# Reading an antibody interface on a PqqD family protein

On a helix of this target sits a glutamine where two antibody loops meet, one offering a hydrogen bond and the other an aromatic ring. The target is a PqqD family protein of the HPr-rel-A system from Nitrosomonadaceae, and the binder is an antibody Fv. Nobody has measured binding here: all structures and outcomes are computed predictions.

Target sequence: MSTHSFWQSNNFQTLLIEDWGDEYTVFQPDSGKTHYLNQMSMHILSFLNQHSASVFDISSHLGEQFEQNSDKEFQQNIQKILYHLDALGLIKKVK

Starting design: VH: QVQLVQSGAEVKKPGASVKVSCKGSGYTFIDHIMHWVRQAPGQRLEWIGEIQPAIDYTRYNQKFKGRVTLTVDISASTAYMELSSLRSEDTAVYYCARLSHPTFVIDIWGQGTLVTVSS VL: DVVMTQSPLSLPVTPGEPASISCRSSQSVREFPFSDQLNWYLQKPGQSPQLLIYGASKRASGVPDRFSGSGSGTDFTLKISRVEAEDVGVYYCMQDLEFPLTFGQGTKVEIK

Modelled complex:
Amino acid sequence: MSTHSFWQSNNFQTLLIEDWGDEYTVFQPDSGKTHYLNQMSMHILSFLNQHSASVFDISSHLGEQFEQNSDKEFQQNIQKILYHLDALGLIKKVK
Amino acid sequence: QVQLVQSGAEVKKPGASVKVSCKGSGYTFIDHIMHWVRQAPGQRLEWIGEIQPAIDYTRYNQKFKGRVTLTVDISASTAYMELSSLRSEDTAVYYCARLSHPTFVIDIWGQGTLVTVSS
Amino acid sequence: DVVMTQSPLSLPVTPGEPASISCRSSQSVREFPFSDQLNWYLQKPGQSPQLLIYGASKRASGVPDRFSGSGSGTDFTLKISRVEAEDVGVYYCMQDLEFPLTFGQGTKVEIK
Repeated sequence: MSTHSFWQSNNFQTLLIEDWGDEYTVFQPDSGKTHYLNQMSMHILSFLNQHSASVFDISSHLGEQFEQNSDKEFQQNIQKILYHLDALGLIKKVK
Repeated sequence: QVQLVQSGAEVKKPGASVKVSCKGSGYTFIDHIMHWVRQAPGQRLEWIGEIQPAIDYTRYNQKFKGRVTLTVDISASTAYMELSSLRSEDTAVYYCARLSHPTFVIDIWGQGTLVTVSS
Repeated sequence: DVVMTQSPLSLPVTPGEPASISCRSSQSVREFPFSDQLNWYLQKPGQSPQLLIYGASKRASGVPDRFSGSGSGTDFTLKISRVEAEDVGVYYCMQDLEFPLTFGQGTKVEIK
């Protein structure tokens, strides 16, 4: 039915990740760049290492984890995070 | 009621192939990743791989890569595991197991299919 | 591969007694920042595995509250507050953070 994109982390095992409490520093050896991710972005990145997932899969999982409704606004926020992570080269489309 | 029903026991000779089927019912088959796990006599459970029906995506345990192929028939709500170049150490009970939503944990297992490899 | 080590491997119990099973992983199974990716399964005699605990401590639907999970990082424990005859079987821990997914050796719980 839906033709939504599925996403996957890109070379997650090579990342050097430091936890600063509220944010994460993620060093990406392939690009030589360091990125700052908030908790939600980091959770999405880690989830996509375990599962190839659509925005709906991610939204339902995060909604369960945070006891929140997986509504359209929440899905839109997650989609923006996905586009950002993709632009950083941290995730890729797999379909 | 969610249920996974597997094909019956098989006896094979070394070098042959086996294809085990796993039919899901009581849930939307295309939406859930299907895992395959085996248990040889006296051994721990061993993950074989997974298939994501919506995008026909597979991931394999490196131990089995080259010998195992996972497929699905969405219209039949059925997953398949084919293992080739069988050896005696492949004698095991083979399970399919579904990934739950929204928790994303393996929750429902098939009844298991005994595959015996003997001369 | 993440190695999962269970102890004890054999656990004879008297009905009504508590039971405790340990599971240790060779590396952390914690997904940032939310939960440990550690699950417990029971395989009763002649049956397929059934999920008991996920996320280290969350009981699956229909699982009695005499079952509880605890621990974090690399050290995890399954407890049965009062063992019943129906609890016999082999208990497995499993990590689902890293691929390949890996299981412990199993702990056989039996009535003595």

Numbering runs sequentially along each chain, without an antibody scheme. Binder residues are marked heavy or light, and all others belong to the target. Each trial makes one mutation in the best design so far and is compared with it; only improvements carry forward.

## CDR-L1, CDR-H2 and CDR-L3

Is light F34M worth making?

Result: Not for binding, as no change is expected. In CDR-L1, the phenylalanine rests against target H43 and F66, while methionine lies against H43, S46, F47 and Q50. Light E31 and P33 also gain contact with target F12 and M42, respectively. A flexible hydrophobic side chain can apparently stand in for the ring.

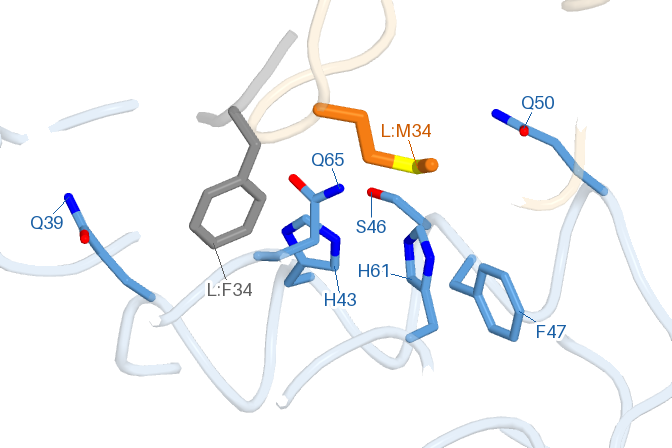
Light F34M near target H43, S46, F47 and Q50, with the old side chain gray, the new one orange and target residues blue. The close-ups each come from a single predicted structure, whose polar contacts are dashed; the text follows the consensus of the predictions, so the two can differ.

Is binding enhanced by heavy Q52N?

Result: No, it is predicted to diminish. This CDR-H2 glutamine sits against target S52 and hydrogen-bonds to its backbone. With asparagine, the complex cannot be modelled reliably. The same amide on a chain one carbon shorter may fail to reach its partner.

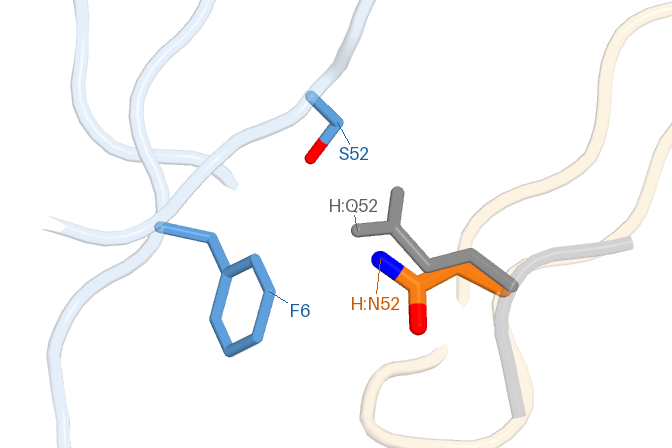
Heavy Q52N beside target F6 and S52.

Does light F32S do anything to binding?

Result: Yes, it weakens predicted binding. The CDR-L1 phenylalanine only grazes target I17, Y24, M42 and H43, and the serine variant has no dependable placement. That patch is largely hydrophobic, so a small polar group may suit it poorly.

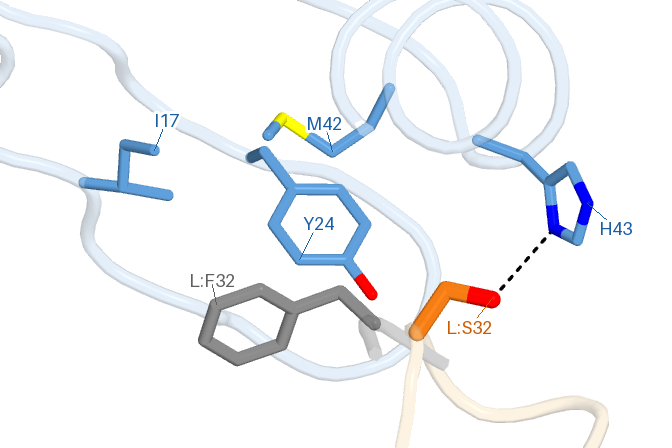
Light F32S beside target I17, Y24, M42 and H43.

Would light L97V be worthwhile?

Result: Probably not; binding is predicted to fall. The CDR-L3 leucine brushes target N49 and Q50, and with valine the binder's position becomes uncertain. Such faint contacts do not explain the loss.

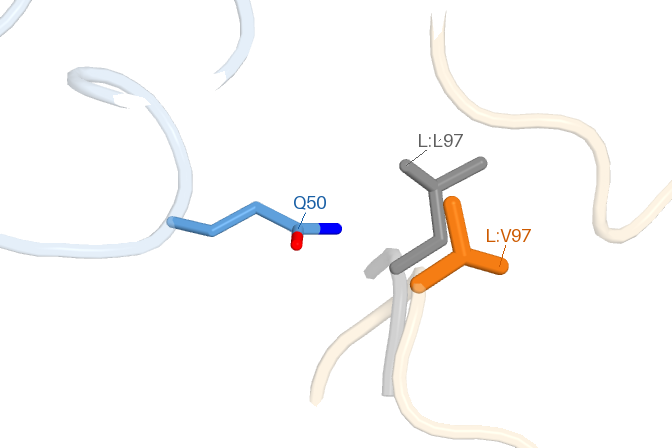
Light L97V beside target Q50.

Does light F32V enhance binding?

Result: No, predicted binding is essentially unaltered. In place of the ring's glancing contacts, valine settles against target Y24, and its backbone hydrogen-bonds to S46. Since valine is tolerated where serine is not, hydrophobic character seems to matter more than aromaticity in this design.

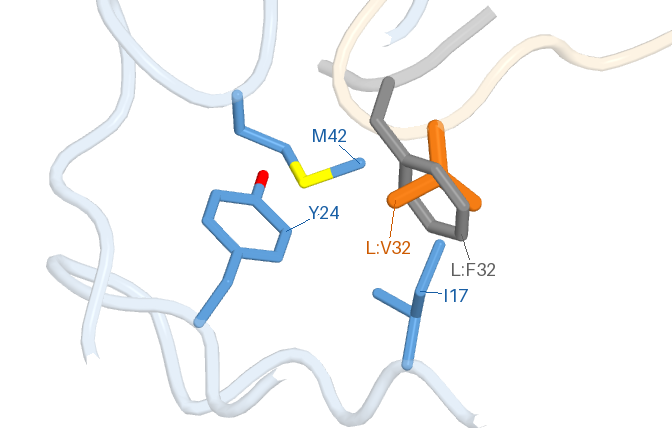
Light F32V beside target I17, Y24 and M42.

Does light F99Y affect binding at all?

Result: Yes, it is expected to weaken it. This CDR-L3 phenylalanine leans on target Q50, whereas the tyrosine variant yields no trustworthy arrangement. Tyrosine adds only a hydroxyl, which may lack room or a hydrogen-bonding partner.

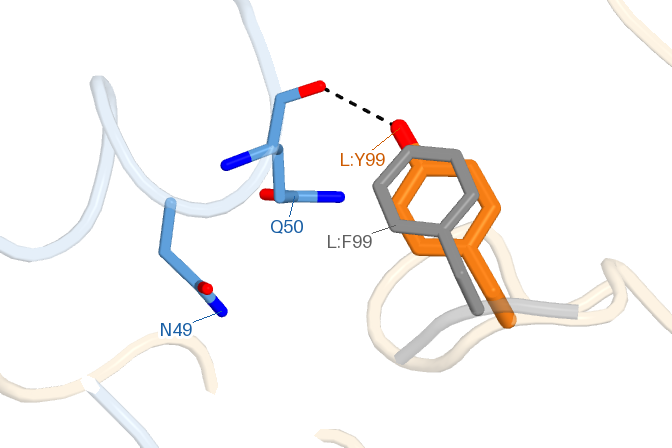
Light F99Y beside target N49 and Q50.

## Around target Q50 and H51

Is light Q37K a mutation worth having?

Result: Probably, yes. A large gain in binding is predicted, making this the best design so far. The CDR-L1 glutamine hydrogen-bonds to target Q50, but lysine scarcely reaches it, and light F34 loses its contact with target H43. These changes do not explain the gain. Lysine adds a positive charge, but no salt bridge appears for it.

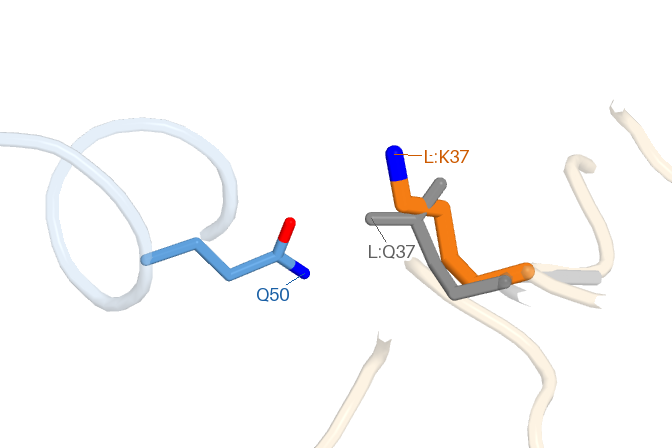
Light Q37K beside target Q50.

Is binding enhanced by heavy F104S?

Result: No, it is predicted to diminish sharply. This CDR-H3 ring nestles among target F47, H51, D57 and H61, and the serine variant cannot be placed with confidence. Serine is probably far too small to fill a site lined with aromatic rings.

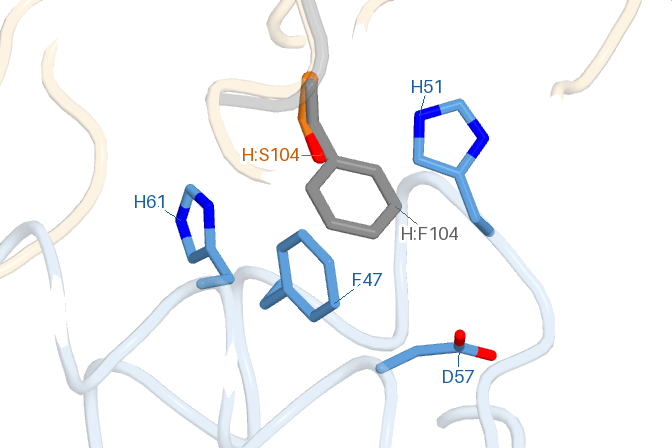
Heavy F104S among target F47, H51, D57 and H61.

Does light E31L make any difference to binding?

Result: Yes, it weakens modelled binding. In the best design so far, this CDR-L1 glutamate hydrogen-bonds to target Q50; leucine instead presses against H43 and S46. Elsewhere, hydrogen bonds form from the light F32 backbone to target H43 and from light S35 to target Q65. Light K58 gains a salt bridge with target E64, while light F34 leaves target Q39. Despite the added contacts, the position seems to prefer a polar side chain.

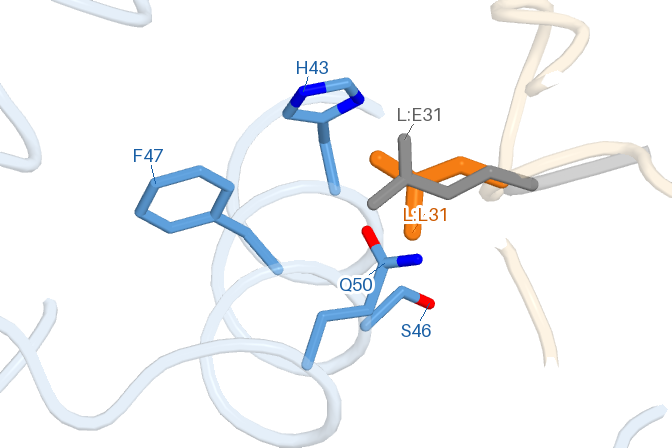
Light E31L beside target H43, S46, F47 and Q50.

Is light E31S worth making?

Result: Not for binding, which is expected to stay about the same. Serine gives up the hydrogen bond to target Q50 and just skims S46, while the backbone of light L97 picks up a bond to Q50. Taken with leucine, this suggests that polarity is useful here but negative charge is optional.

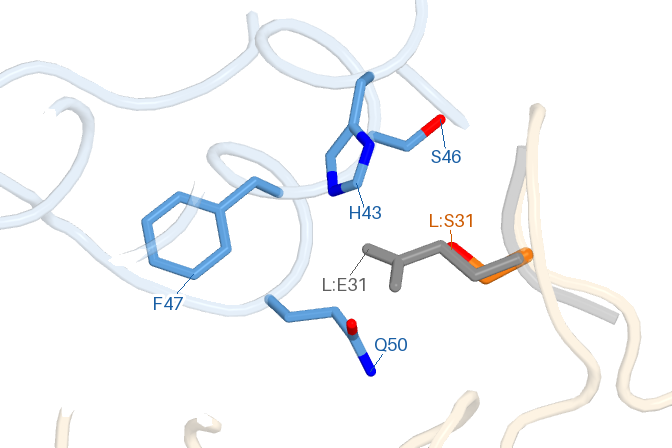
Light E31S beside target H43, S46, F47 and Q50.

Does heavy L99S enhance binding?

Result: No, predicted binding drops steeply. The CDR-H3 leucine makes only marginal contact with target H51, yet serine leaves the binding mode unresolved. That contact cannot account for so large an effect. Perhaps the leucine supports the loop that carries heavy F104.

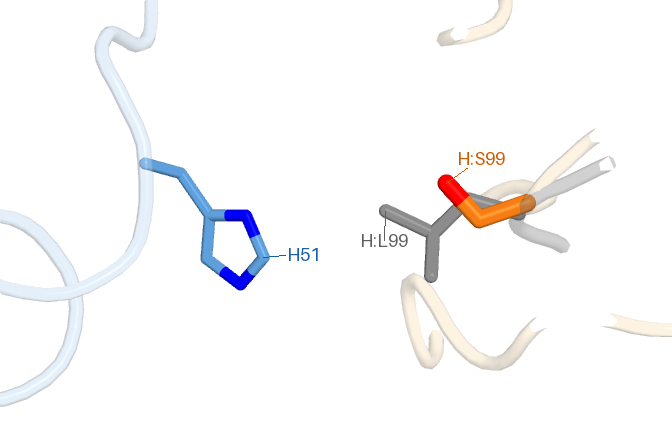
Heavy L99S beside target H51.

## From the Y24 patch across to S52

Does light P33S do anything to binding?

Result: Yes, it strengthens predicted binding, and it is carried forward with light Q37K. The CDR-L1 proline lies against target Y24, Q39 and H43, whereas serine hydrogen-bonds to Y24. Light F32 gains contact with target F12 and S46, and light F34 trades target Q39 for M42. The new bond may help, as may a freer backbone that lets both neighboring rings settle.

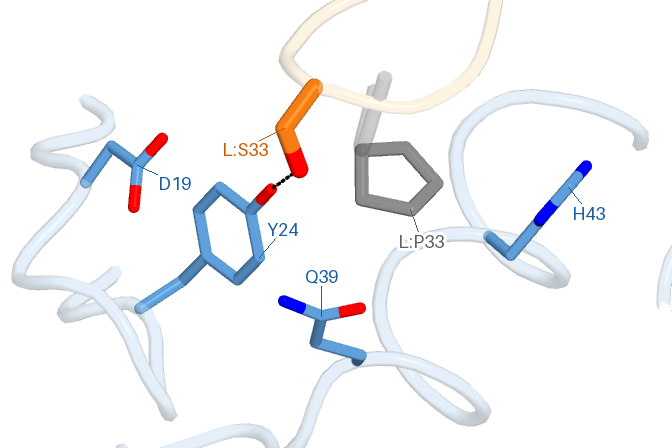
Light P33S beside target D19, Y24, Q39 and H43.

Would light K37H be worthwhile?

Result: Not for binding; no real change is predicted, so lysine stays. Both side chains only graze target Q50. Histidine is mostly uncharged at neutral pH, which cautions against crediting the earlier lysine gain to charge alone.

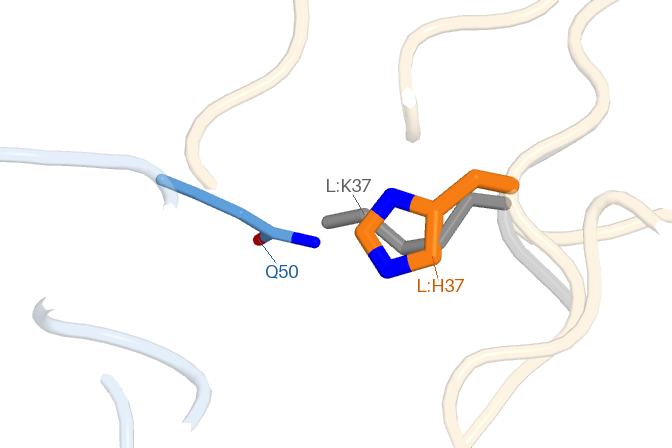
Light K37H beside target Q50.

Is binding enhanced by light F34Q?

Result: No, it is expected to diminish. The phenylalanine now covers target Y24, M42 and H43, while glutamine merely brushes Q39. A new backbone hydrogen bond from light F32 to target Y24 does not make up the difference. Given the earlier tolerance of methionine, the likely need is hydrophobic bulk.

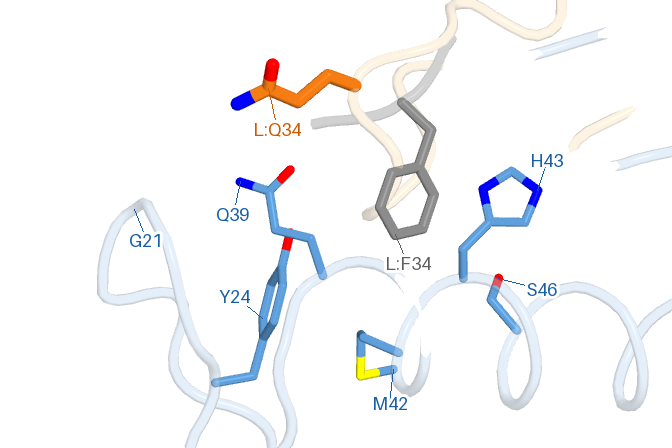
Light F34Q beside target Y24, Q39, M42 and H43.

Does light F32N affect binding at all?

Result: Yes, it greatly weakens predicted binding. The ring now sits firmly against target F12, I17, Y24, M42 and S46. Asparagine keeps Y24 and hydrogen-bonds to S46 but loses the rest. Heavy I30 gains contact with target M1, and light F34 with target Q39. As with serine, a polar group appears to be a poor match for this greasy patch.

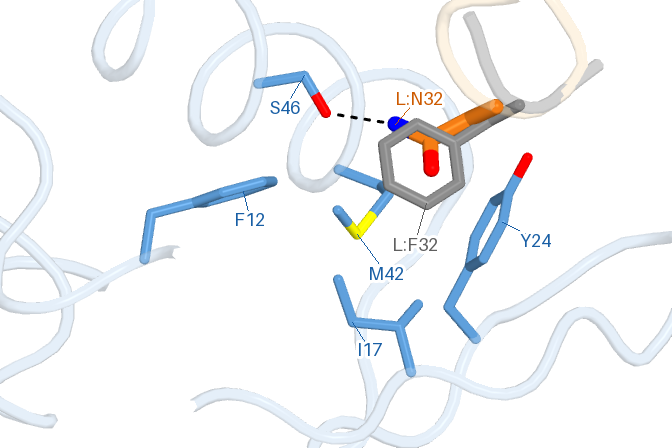
Light F32N among target F12, I17, Y24, M42 and S46.

Is heavy Y57Q worth making?

Result: Probably, yes. A gain in binding is predicted, and the mutation is kept. The CDR-H2 tyrosine hydrogen-bonds to Q8 on a target strand, while glutamine bonds to S52, the loop residue already held by heavy Q52. A slimmer, more flexible side chain may fit better here and reinforce that attachment.

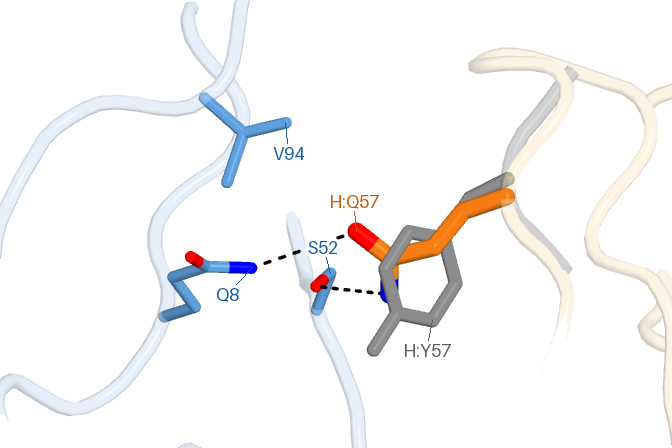
Heavy Y57Q beside target Q8, S52 and V94.

## The interface as a whole

The best design overall combines light Q37K, light P33S and heavy Y57Q. It is predicted to bind far better than the starting design, and its interface is modelled with confidence.

Final design: VH: QVQLVQSGAEVKKPGASVKVSCKGSGYTFIDHIMHWVRQAPGQRLEWIGEIQPAIDQTRYNQKFKGRVTLTVDISASTAYMELSSLRSEDTAVYYCARLSHPTFVIDIWGQGTLVTVSS VL: DVVMTQSPLSLPVTPGEPASISCRSSQSVREFSFSDKLNWYLQKPGQSPQLLIYGASKRASGVPDRFSGSGSGTDFTLKISRVEAEDVGVYYCMQDLEFPLTFGQGTKVEIK

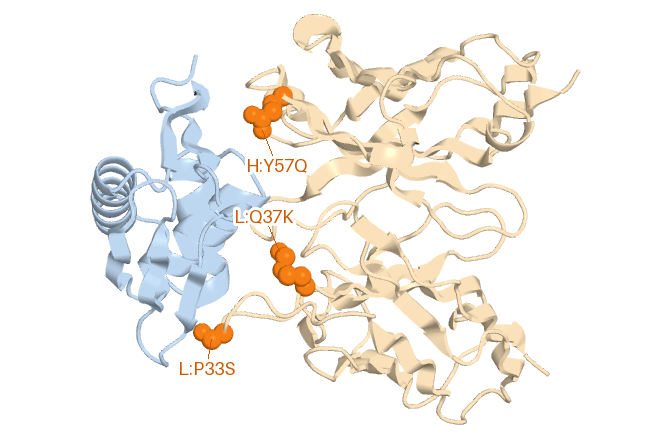
The whole final complex, with the target pale blue, the binder pale orange and side chains that differ from the start as orange spheres.

The predictions favor a binder that covers two largely hydrophobic areas. Heavy F104 places an aromatic ring among target F47, H51, D57 and H61, with heavy P102 alongside on S60 and E64. Light F32 and F34 cover the patch around target Y24 and M42. Both light positions favor hydrophobic side chains, with valine and methionine, respectively, tolerated in the starting design.

Around these areas, the predictions favor well-placed polar groups: glutamines at heavy 52 and 57 for target S52, serine at light 33 for target Y24, and glutamate or serine at light 31. Light 37 does best with lysine or histidine, for reasons the contacts leave open.

They argue against polar replacements for the rings at heavy 104, light 32 and light 34, and against leucine at light 31, a shorter amide at heavy 52 or an added hydroxyl at light 99. They also favor keeping the leucines at heavy 99 and light 97, where smaller side chains cost predicted binding even though the originals hardly meet the target.